# Mutating a minibinder against a DinB family protein

An isoleucine on a target helix, surrounded by hydrophobic binder side chains, was the landmark of this site. The target was a DinB family protein from Arachidicoccus, possibly a single domain of it, and the binder was a 66-residue minibinder with three helices and an acidic tail. All structures and outcomes described here were computed from models of the interface, and none was measured.

Target sequence: MQTAAEISLAYLRRSRTLFLGMIEDLSLEQLNEVPEGFNNNIIWNMGHILVSTLGLCYIRSQVKPALTLPFPGRFGKGTRPEVNATLEEVAEIKKLLVTSLDQIEADIQAGVFTKWQTCSTDTYQIPMDSVENTLVCCLAHENLHLGIARAQKAVLKQAEAVKSAKMQGPEVALNSI

Starting binder: PKEMSDDELEEWMKEMFPKLYEKFKKKKKKSKKKSKKKLSRKEEISDLIQFIVNNALYDDDDDFFA

Here is the predicted structure of the unmutated complex.
């Protein structure tokens, strides 16, 4: 029988794999573009799920994870893209999306999360009494941001399709020609 | 992984969530004038943790849409 934490981590890993797969065909320029109608971009949403899940797990336990985040202050709640992410920074975020879950899993198994300040969230209005409950909340939150990033990609692709139709003629129905 | 002191935790929260940290400090200045009650360091850290956690996963339309 899997623990609630093991189940939540399995879904978090799957959700992040879907995010990484969704961006495989996107350029650095597309990852950095703030699409019409949005206040942020795809790379911001990637960094945001990383920072938010790490923060919620380790702040509550007053323990510093054995990770280095080289981009402090860029992706937390209330920030917006102000500087384009580089290829190196994108690669670092992709790596940390995997390794940060590995670190959380190891720290759960090592009993790191025994000290815990209970808080409730205004969004979900359920007390987060444990790392297990926190991971469930984070899973919901990360999938909301994946959905936003998917919508951002759709807007970018539509805008590019319209530009291509104007340059090449009225019908632009084929991918990867 | 290492336990953080209260000062280390506050600095890490400020690094991770700078906009929420600034909002909390602004709110505390107004509340301090009204209450005059002195909070311990532990109570201040606990209040900051609660504020960050309450707001870090809160998403409204202004977070996403122009």
């Amino acid at each position: 029988m899997q623990t609630a934490a093991e189940i939540s981590l399995a879904y978090l890993r799957r959700s992040r794999t879907l995010f990484l797969g969704m961006i495989e065909d996107l350029s650095l320029e597309q990852l950095n573009e703030v699409p019409e109608g949005f206040n942020n971009n795809i790379i911001w949403n990637m960094g945001h799920i990383l920072v938010s899940t790490l923060g919620l797990c380790y702040i509550r336990s007053q323990v510093k994870p054995a990770l280095t985040l080289p981009f402090p202050g860029r992706f937390g709640k209330g920030t917006r893209p102000e500087v384009n992410a580089t290829l190196e920074e994108v690669a670092e975020i992709k790596k940390l999306l995997v390794t940060s879950l590995d670190q959380i899993e190891a720290d759960i198994q090592a009993g790191v999360f025994t000290k815990w300040q209970t808080c409730s969230t205004d969004t979900y209005q359920i007390p987060m009494d444990s790392v297990e409950n926190t991971l469930v909340c984070c899973l919901a939150h990360e999938n909301l941001h994946l959905g936003i990033a998917r919508a951002q990609k759709a807007v970018l692709k539509q805008a590019e399709a319209v530009k291509s139709a104007k340059m090449q003629g009225p019908e632009v129905a084929l991918n990867s020609i | 992984p290492k336990e953080m002191s209260d000062d280390e935790l506050e600095e890490w929260m400020k690094e991770m969530f700078p906009k929420l940290y600034e909002k909390f400090k602004k709110k505390k200045k107004k509340s301090k004038k009204k209450s005059k009650k002195k909070l311990s360091r532990k109570e201040e850290i606990s209040d900051l943790i609660q504020f960050i956690v309450n707001n870090a996963l809160y998403d409204d339309d202004d977070d996403f849409f122009a």

That isoleucine, target I59, met binder L9, W12, M13, F17 and I49. The binder's N-terminus ran along target Q62 to K64, while its tail reached target H141 to I148 and the loop from G37 to N40. Each variant was made from the best design so far, called the reference, which at first was the starting binder.

Variant 1. With F17→Y, Q50→W and V53→W, the predicted interface was far worse than that of the reference. Binder F17, in the loop after helix 1, had rested against target V51, G55, I59 and G76. Tyrosine kept only I59 and added a hydrogen bond to the backbone of target S52. In binder helix 3, W50 lost the glutamine's contacts with target C119 and S120, and W53 exchanged target R60 and C119 for L56. The added bulk may have fitted poorly, but no single mutation could be blamed.

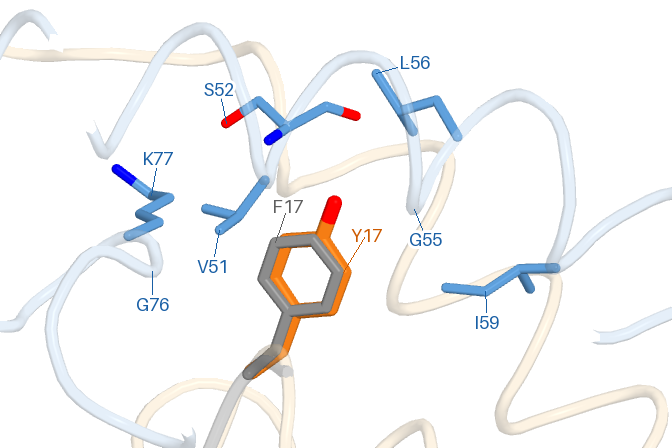
F17→Y, with the old side chain in gray, the new one in orange, and target residues including V51, S52 and I59 in blue. These views use one predicted model apiece and draw its polar contacts as dashes; the discussion ignores those that don't recur across predictions.

Variant 2. The complex carrying K2→R, D59→N and A66→L was predicted to hold about as tightly as the reference. Binder R2 kept its backbone pairing with target K64 and gained a salt bridge to target D107. In the tail, N59 retained a hydrogen bond to target H145 but lost H141 and L144, while L66 met target G37 just as alanine had. Gains and losses may have cancelled, and the reference was retained.

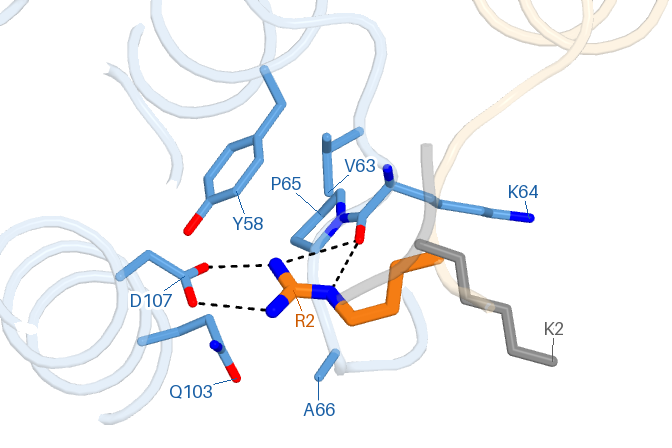
K2→R beside target V63, K64 and D107.

Variant 3. Grafting F17→N onto the reference greatly loosened its modelled grip. The small polar amide gave up the ring's packing against target V51, G55, I59 and G76 and only grazed target K77. As this was the sole mutation, it suggested that covering this nonpolar patch mattered a great deal.

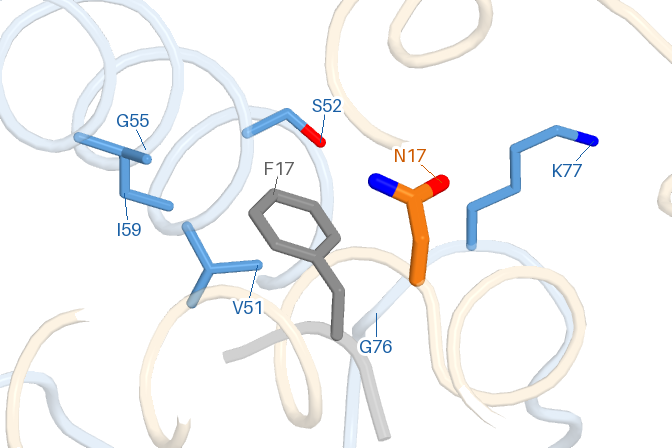
F17→N with target V51, G55, I59, G76 and K77.

Variant 4. Assessed with E3→D, P18→L and Y58→R, the binder was predicted to underperform the reference by a wide margin. Binder E3 had formed a salt bridge with target K115, P18 in helix 2 had touched target G73, and the backbone of binder Y58 had hydrogen-bonded to target K77 and T123. The variant could not be placed reliably on the target, so there were no new contacts to interpret.

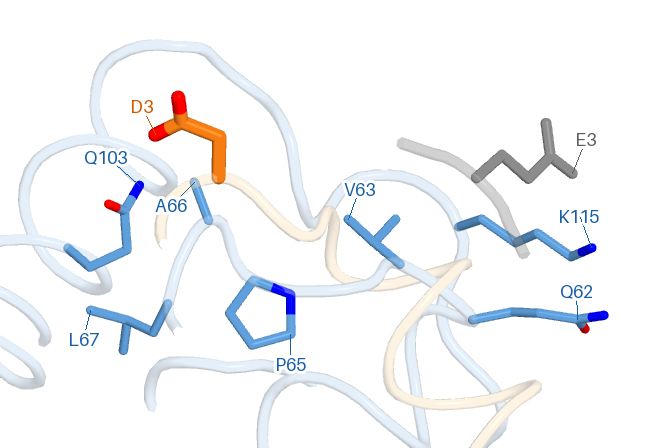
E3→D near target Q62, V63 and K115, with the variant laid onto the earlier design's pose.

Variant 5. When K2→E, E3→L and A66→D were built in, the target was expected to find the binder an essentially unchanged partner. Binder E2 formed a salt bridge with target K64, and L3 traded the bridge to target K115 for packing against V63. At the other end, binder D66 left target G37 to pair with R80. The termini seemed to accommodate different charges without net benefit, and these mutations were not kept.

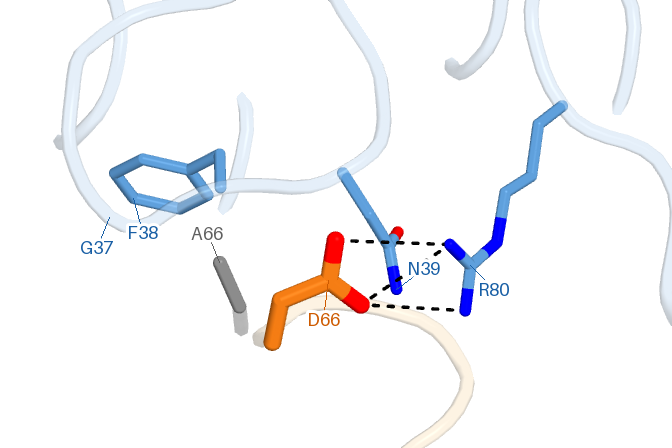
Binder A66→D beside target G37, N39 and R80.

Variant 6. Following K2→R, E3→D and L57→F, the binder was predicted to bind more weakly. Its R2 again reached target D107, but the shorter D3 lost target K115. Binder L57, just past helix 3, had lain against target L56, C137 and H141; phenylalanine lost C137 and added S52, T121 and a backbone hydrogen bond to T123. Binder F17 also slipped off target V51, so the larger ring may have disturbed nearby packing, although its effect was not isolated.

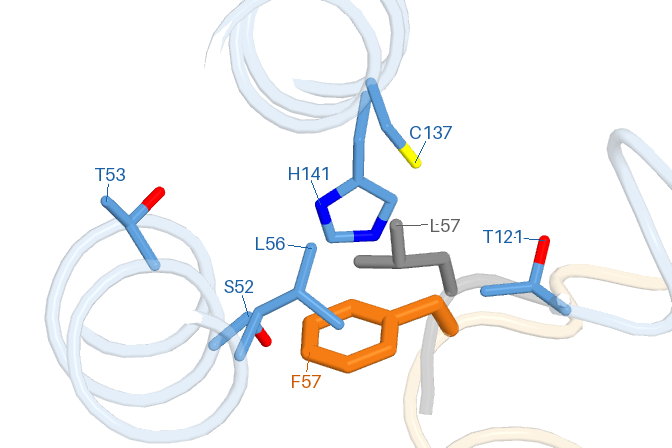
L57→F among target S52, L56, T121, C137 and H141.

Variant 7. The computed interface for binder V53→A, A56→G and Y58→F was worse than that of the reference. In helix 3, A53 still reached target R60 but no longer C119, and G56 only brushed the surface. Binder F58 packed against target T123 and Y124 but lost its backbone bond to T123, and F17 again lost target V51. Trimming the helix plausibly cost packing, and glycine also tends to destabilize helices.

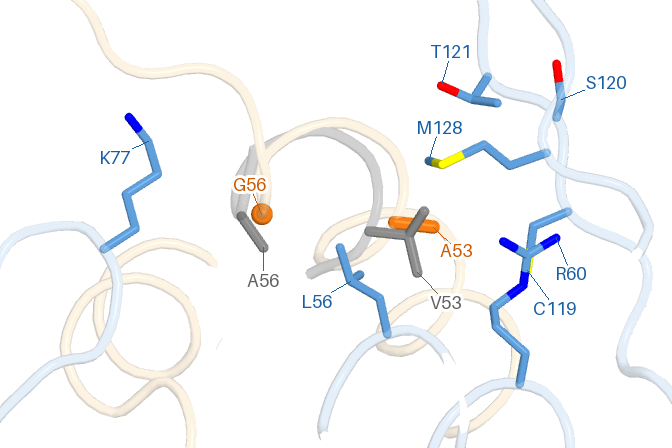
V53→A and A56→G facing target L56, R60, K77 and C119.

Variant 8. The complex with the F17→E variant was modelled as less tightly bound than the reference. Glutamate kept contact with target G76 and hydrogen-bonded to the backbone of K77, but left target V51, G55 and I59. That foothold on the target loop might explain why the penalty was milder than with asparagine.

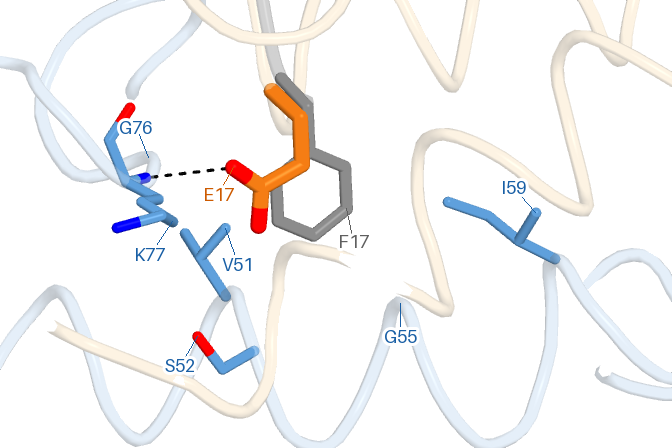
F17→E with target V51, I59, G76 and K77.

Variant 9. Introducing M16→L improved the predicted grip, and this variant became the reference. In helix 1, methionine had touched target V51, L54 and L69, whereas leucine touched only V51, and neighbouring binder F17 lost target G55. The contacts therefore did not explain the gain. One possibility was that leucine, still hydrophobic but less flexible, cost less to hold in place.

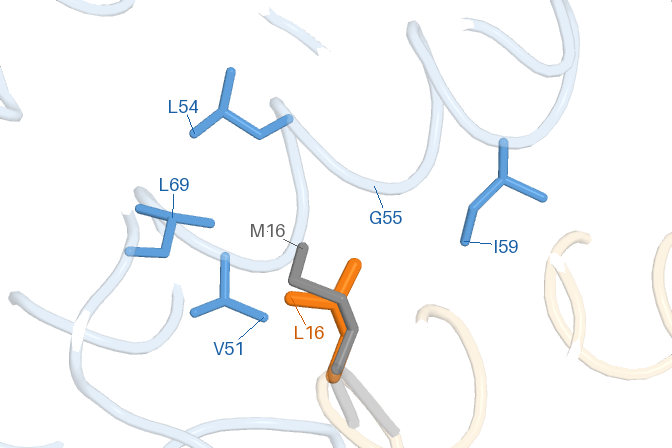
M16→L near target V51, L54 and L69.

Variant 10. Assessed with Q50→E, N55→H and A56→M, the binder outperformed the reference in the prediction, and these helix 3 mutations were carried forward with L16. Where alanine had hardly reached the target, binder M56 packed against target S52, G55 and L56. The backbone of binder H55 bonded to target K77, and binder N54 paired backbones with target D122. Against that, binder E50 largely withdrew from target C119 and D59 lost its bond to target H141. Methionine filling a vacant space was an attractive explanation, but it was not tested alone.

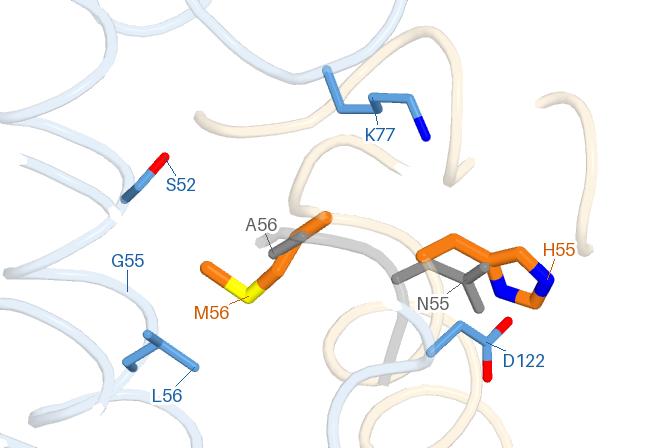
A56→M and N55→H with target S52, G55, L56, K77 and D122.

Variant 11. With F17→S, D62→Y and F65→N engineered in, the binder was expected to be a much looser partner. Serine lost the ring's contacts with target I59 and G76, and binder N65 let go of target F38, N39 and I148. Binder Y62 picked up packing on F38 and I148, apparently too little to compensate. The result agreed with the earlier changes at position 17, though losing F65 may have contributed.

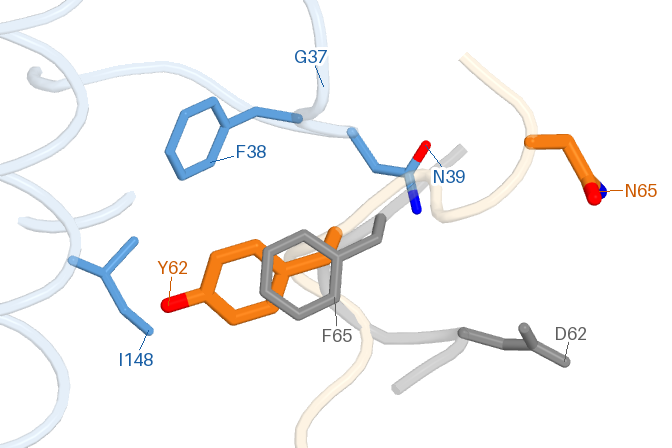
D62→Y and F65→N near target F38, N39 and I148, with the old binder laid onto the new pose.

Variant 12. Following I52→F, computed binding was weaker. Both side chains at this helix 3 position merely skimmed target I59, so the direct contact explained little. Elsewhere, binder L16 lost target V51, and binder N54 and H55 lost their backbone bonds to target D122 and K77. The ring may have altered how the binder's helices sat together.

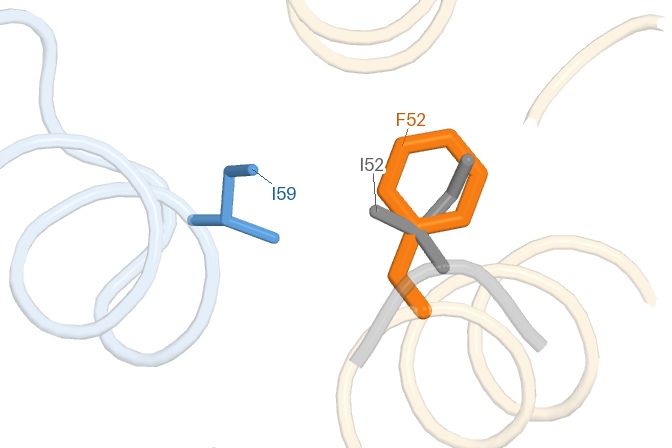
I52→F beside target I59.

Variant 13. The modelled interface with P1→N, H55→V and F65→Y was worse than that of the reference. Binder N1 left target V112 for packing on V63 and hydrogen bonds to target A66 and D107, while nearby binder M4 and D6 each lost a bond to target Q62. Binder V55 lost the backbone bond to target K77, perhaps because valine suits helices poorly. Binder Y65 held on to target N39 but no longer packed against F38 and I148. Any of these losses could have mattered.

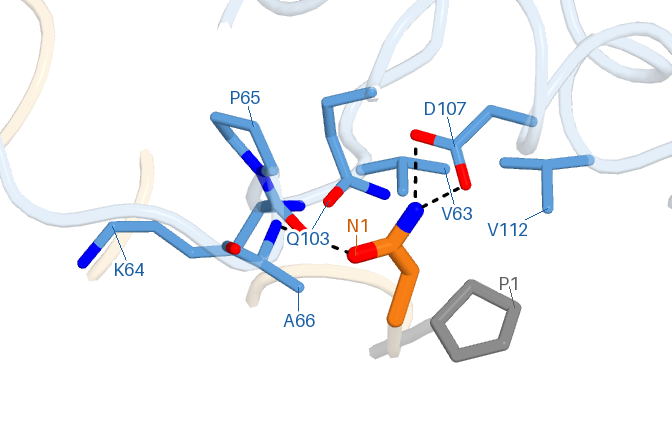
P1→N among target V63, A66, D107 and V112.

Variant 14. The complex with binder Y58→H, F65→L and A66→V was predicted to be about as tight as the reference, which stayed in place. Binder H58 kept the backbone bond to target T123 and packing on L144, but no longer packed on T123 or H141. Binder L65 moved from target F38 and I148 to G37 and N39, taking over the backbone pairing with G37 as V66 came free. The tail seemed able to rearrange at little cost.

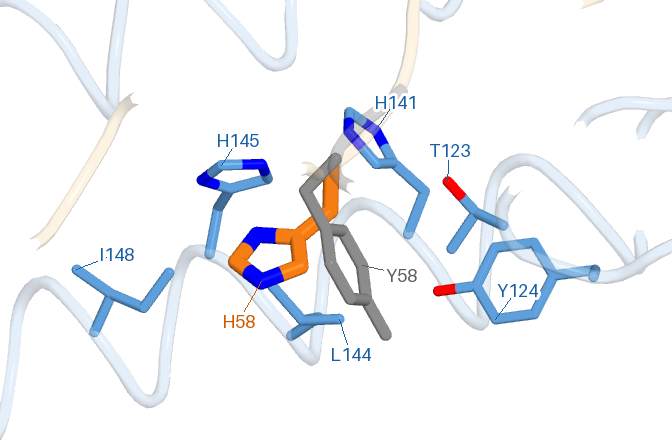
Binder Y58→H with target T123, H141 and L144.

Variant 15. Grafting E3→I, V53→E and F65→W onto the reference loosened its predicted grip. Binder I3 packed against target Q62 and V63, and E53 added a salt bridge to target R60 while keeping valine's contacts. However, binder W65 lost target I148, and the backbone bonds from binder N54 and H55 to target D122 and K77 disappeared. The new charge pair apparently did not offset the other changes.

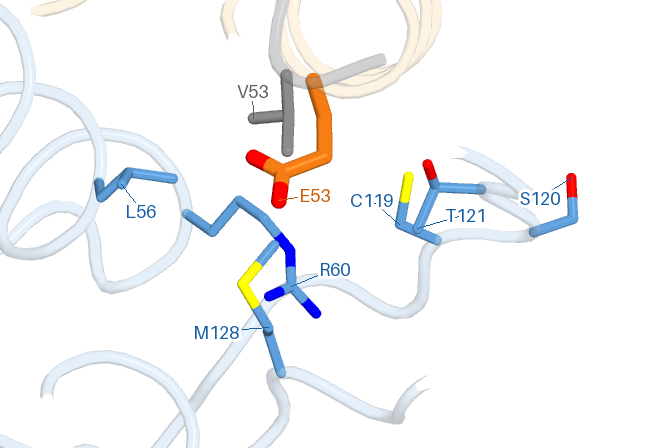
V53→E facing target L56, R60 and C119.

The best design overall was variant 10, which carried M16→L, Q50→E, N55→H and A56→M. It ranked above the starting binder, and its interface was predicted with confidence.

Final binder: PKEMSDDELEEWMKELFPKLYEKFKKKKKKSKKKSKKKLSRKEEISDLIEFIVNHMLYDDDDDFFA

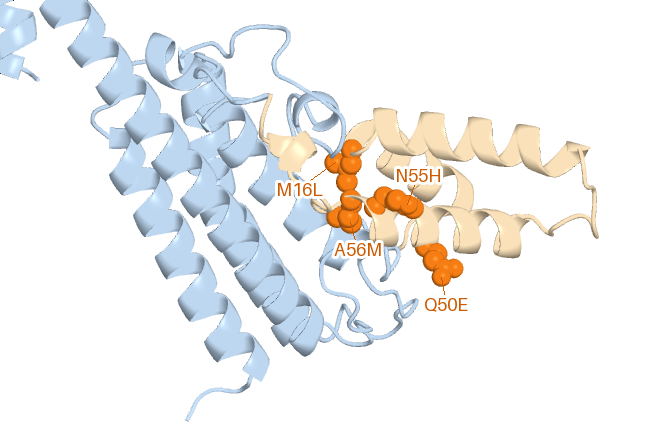
The final complex, with the target in pale blue, the binder in pale orange and side chains that differ from the start as orange spheres.

The predictions favored hydrophobic cover for the target helix from V51 to I59. The clearest preference was for phenylalanine at binder position 17, with leucine favored over methionine at 16. Binder L9, W12, M13 and I49 completed the cluster but were never varied. In helix 3, methionine at 56 was favored as part of a set with H55 and E50, alongside backbone bonds to target K77 and D122. Medium-sized aliphatic residues suited binder positions 52 and 53, although 53 was only changed together with other sites.

In the binder's tail, L57, F64 and F65 covered the surface around target H141, I148 and F38, and leucine at 65 was tolerated in one combination. The predictions argued against polar replacements at binder position 17 and phenylalanine at 52, and less directly against trimming helix 3 or putting more polar or larger residues at 65. Variants with new salt bridges at the termini brought no predicted gain.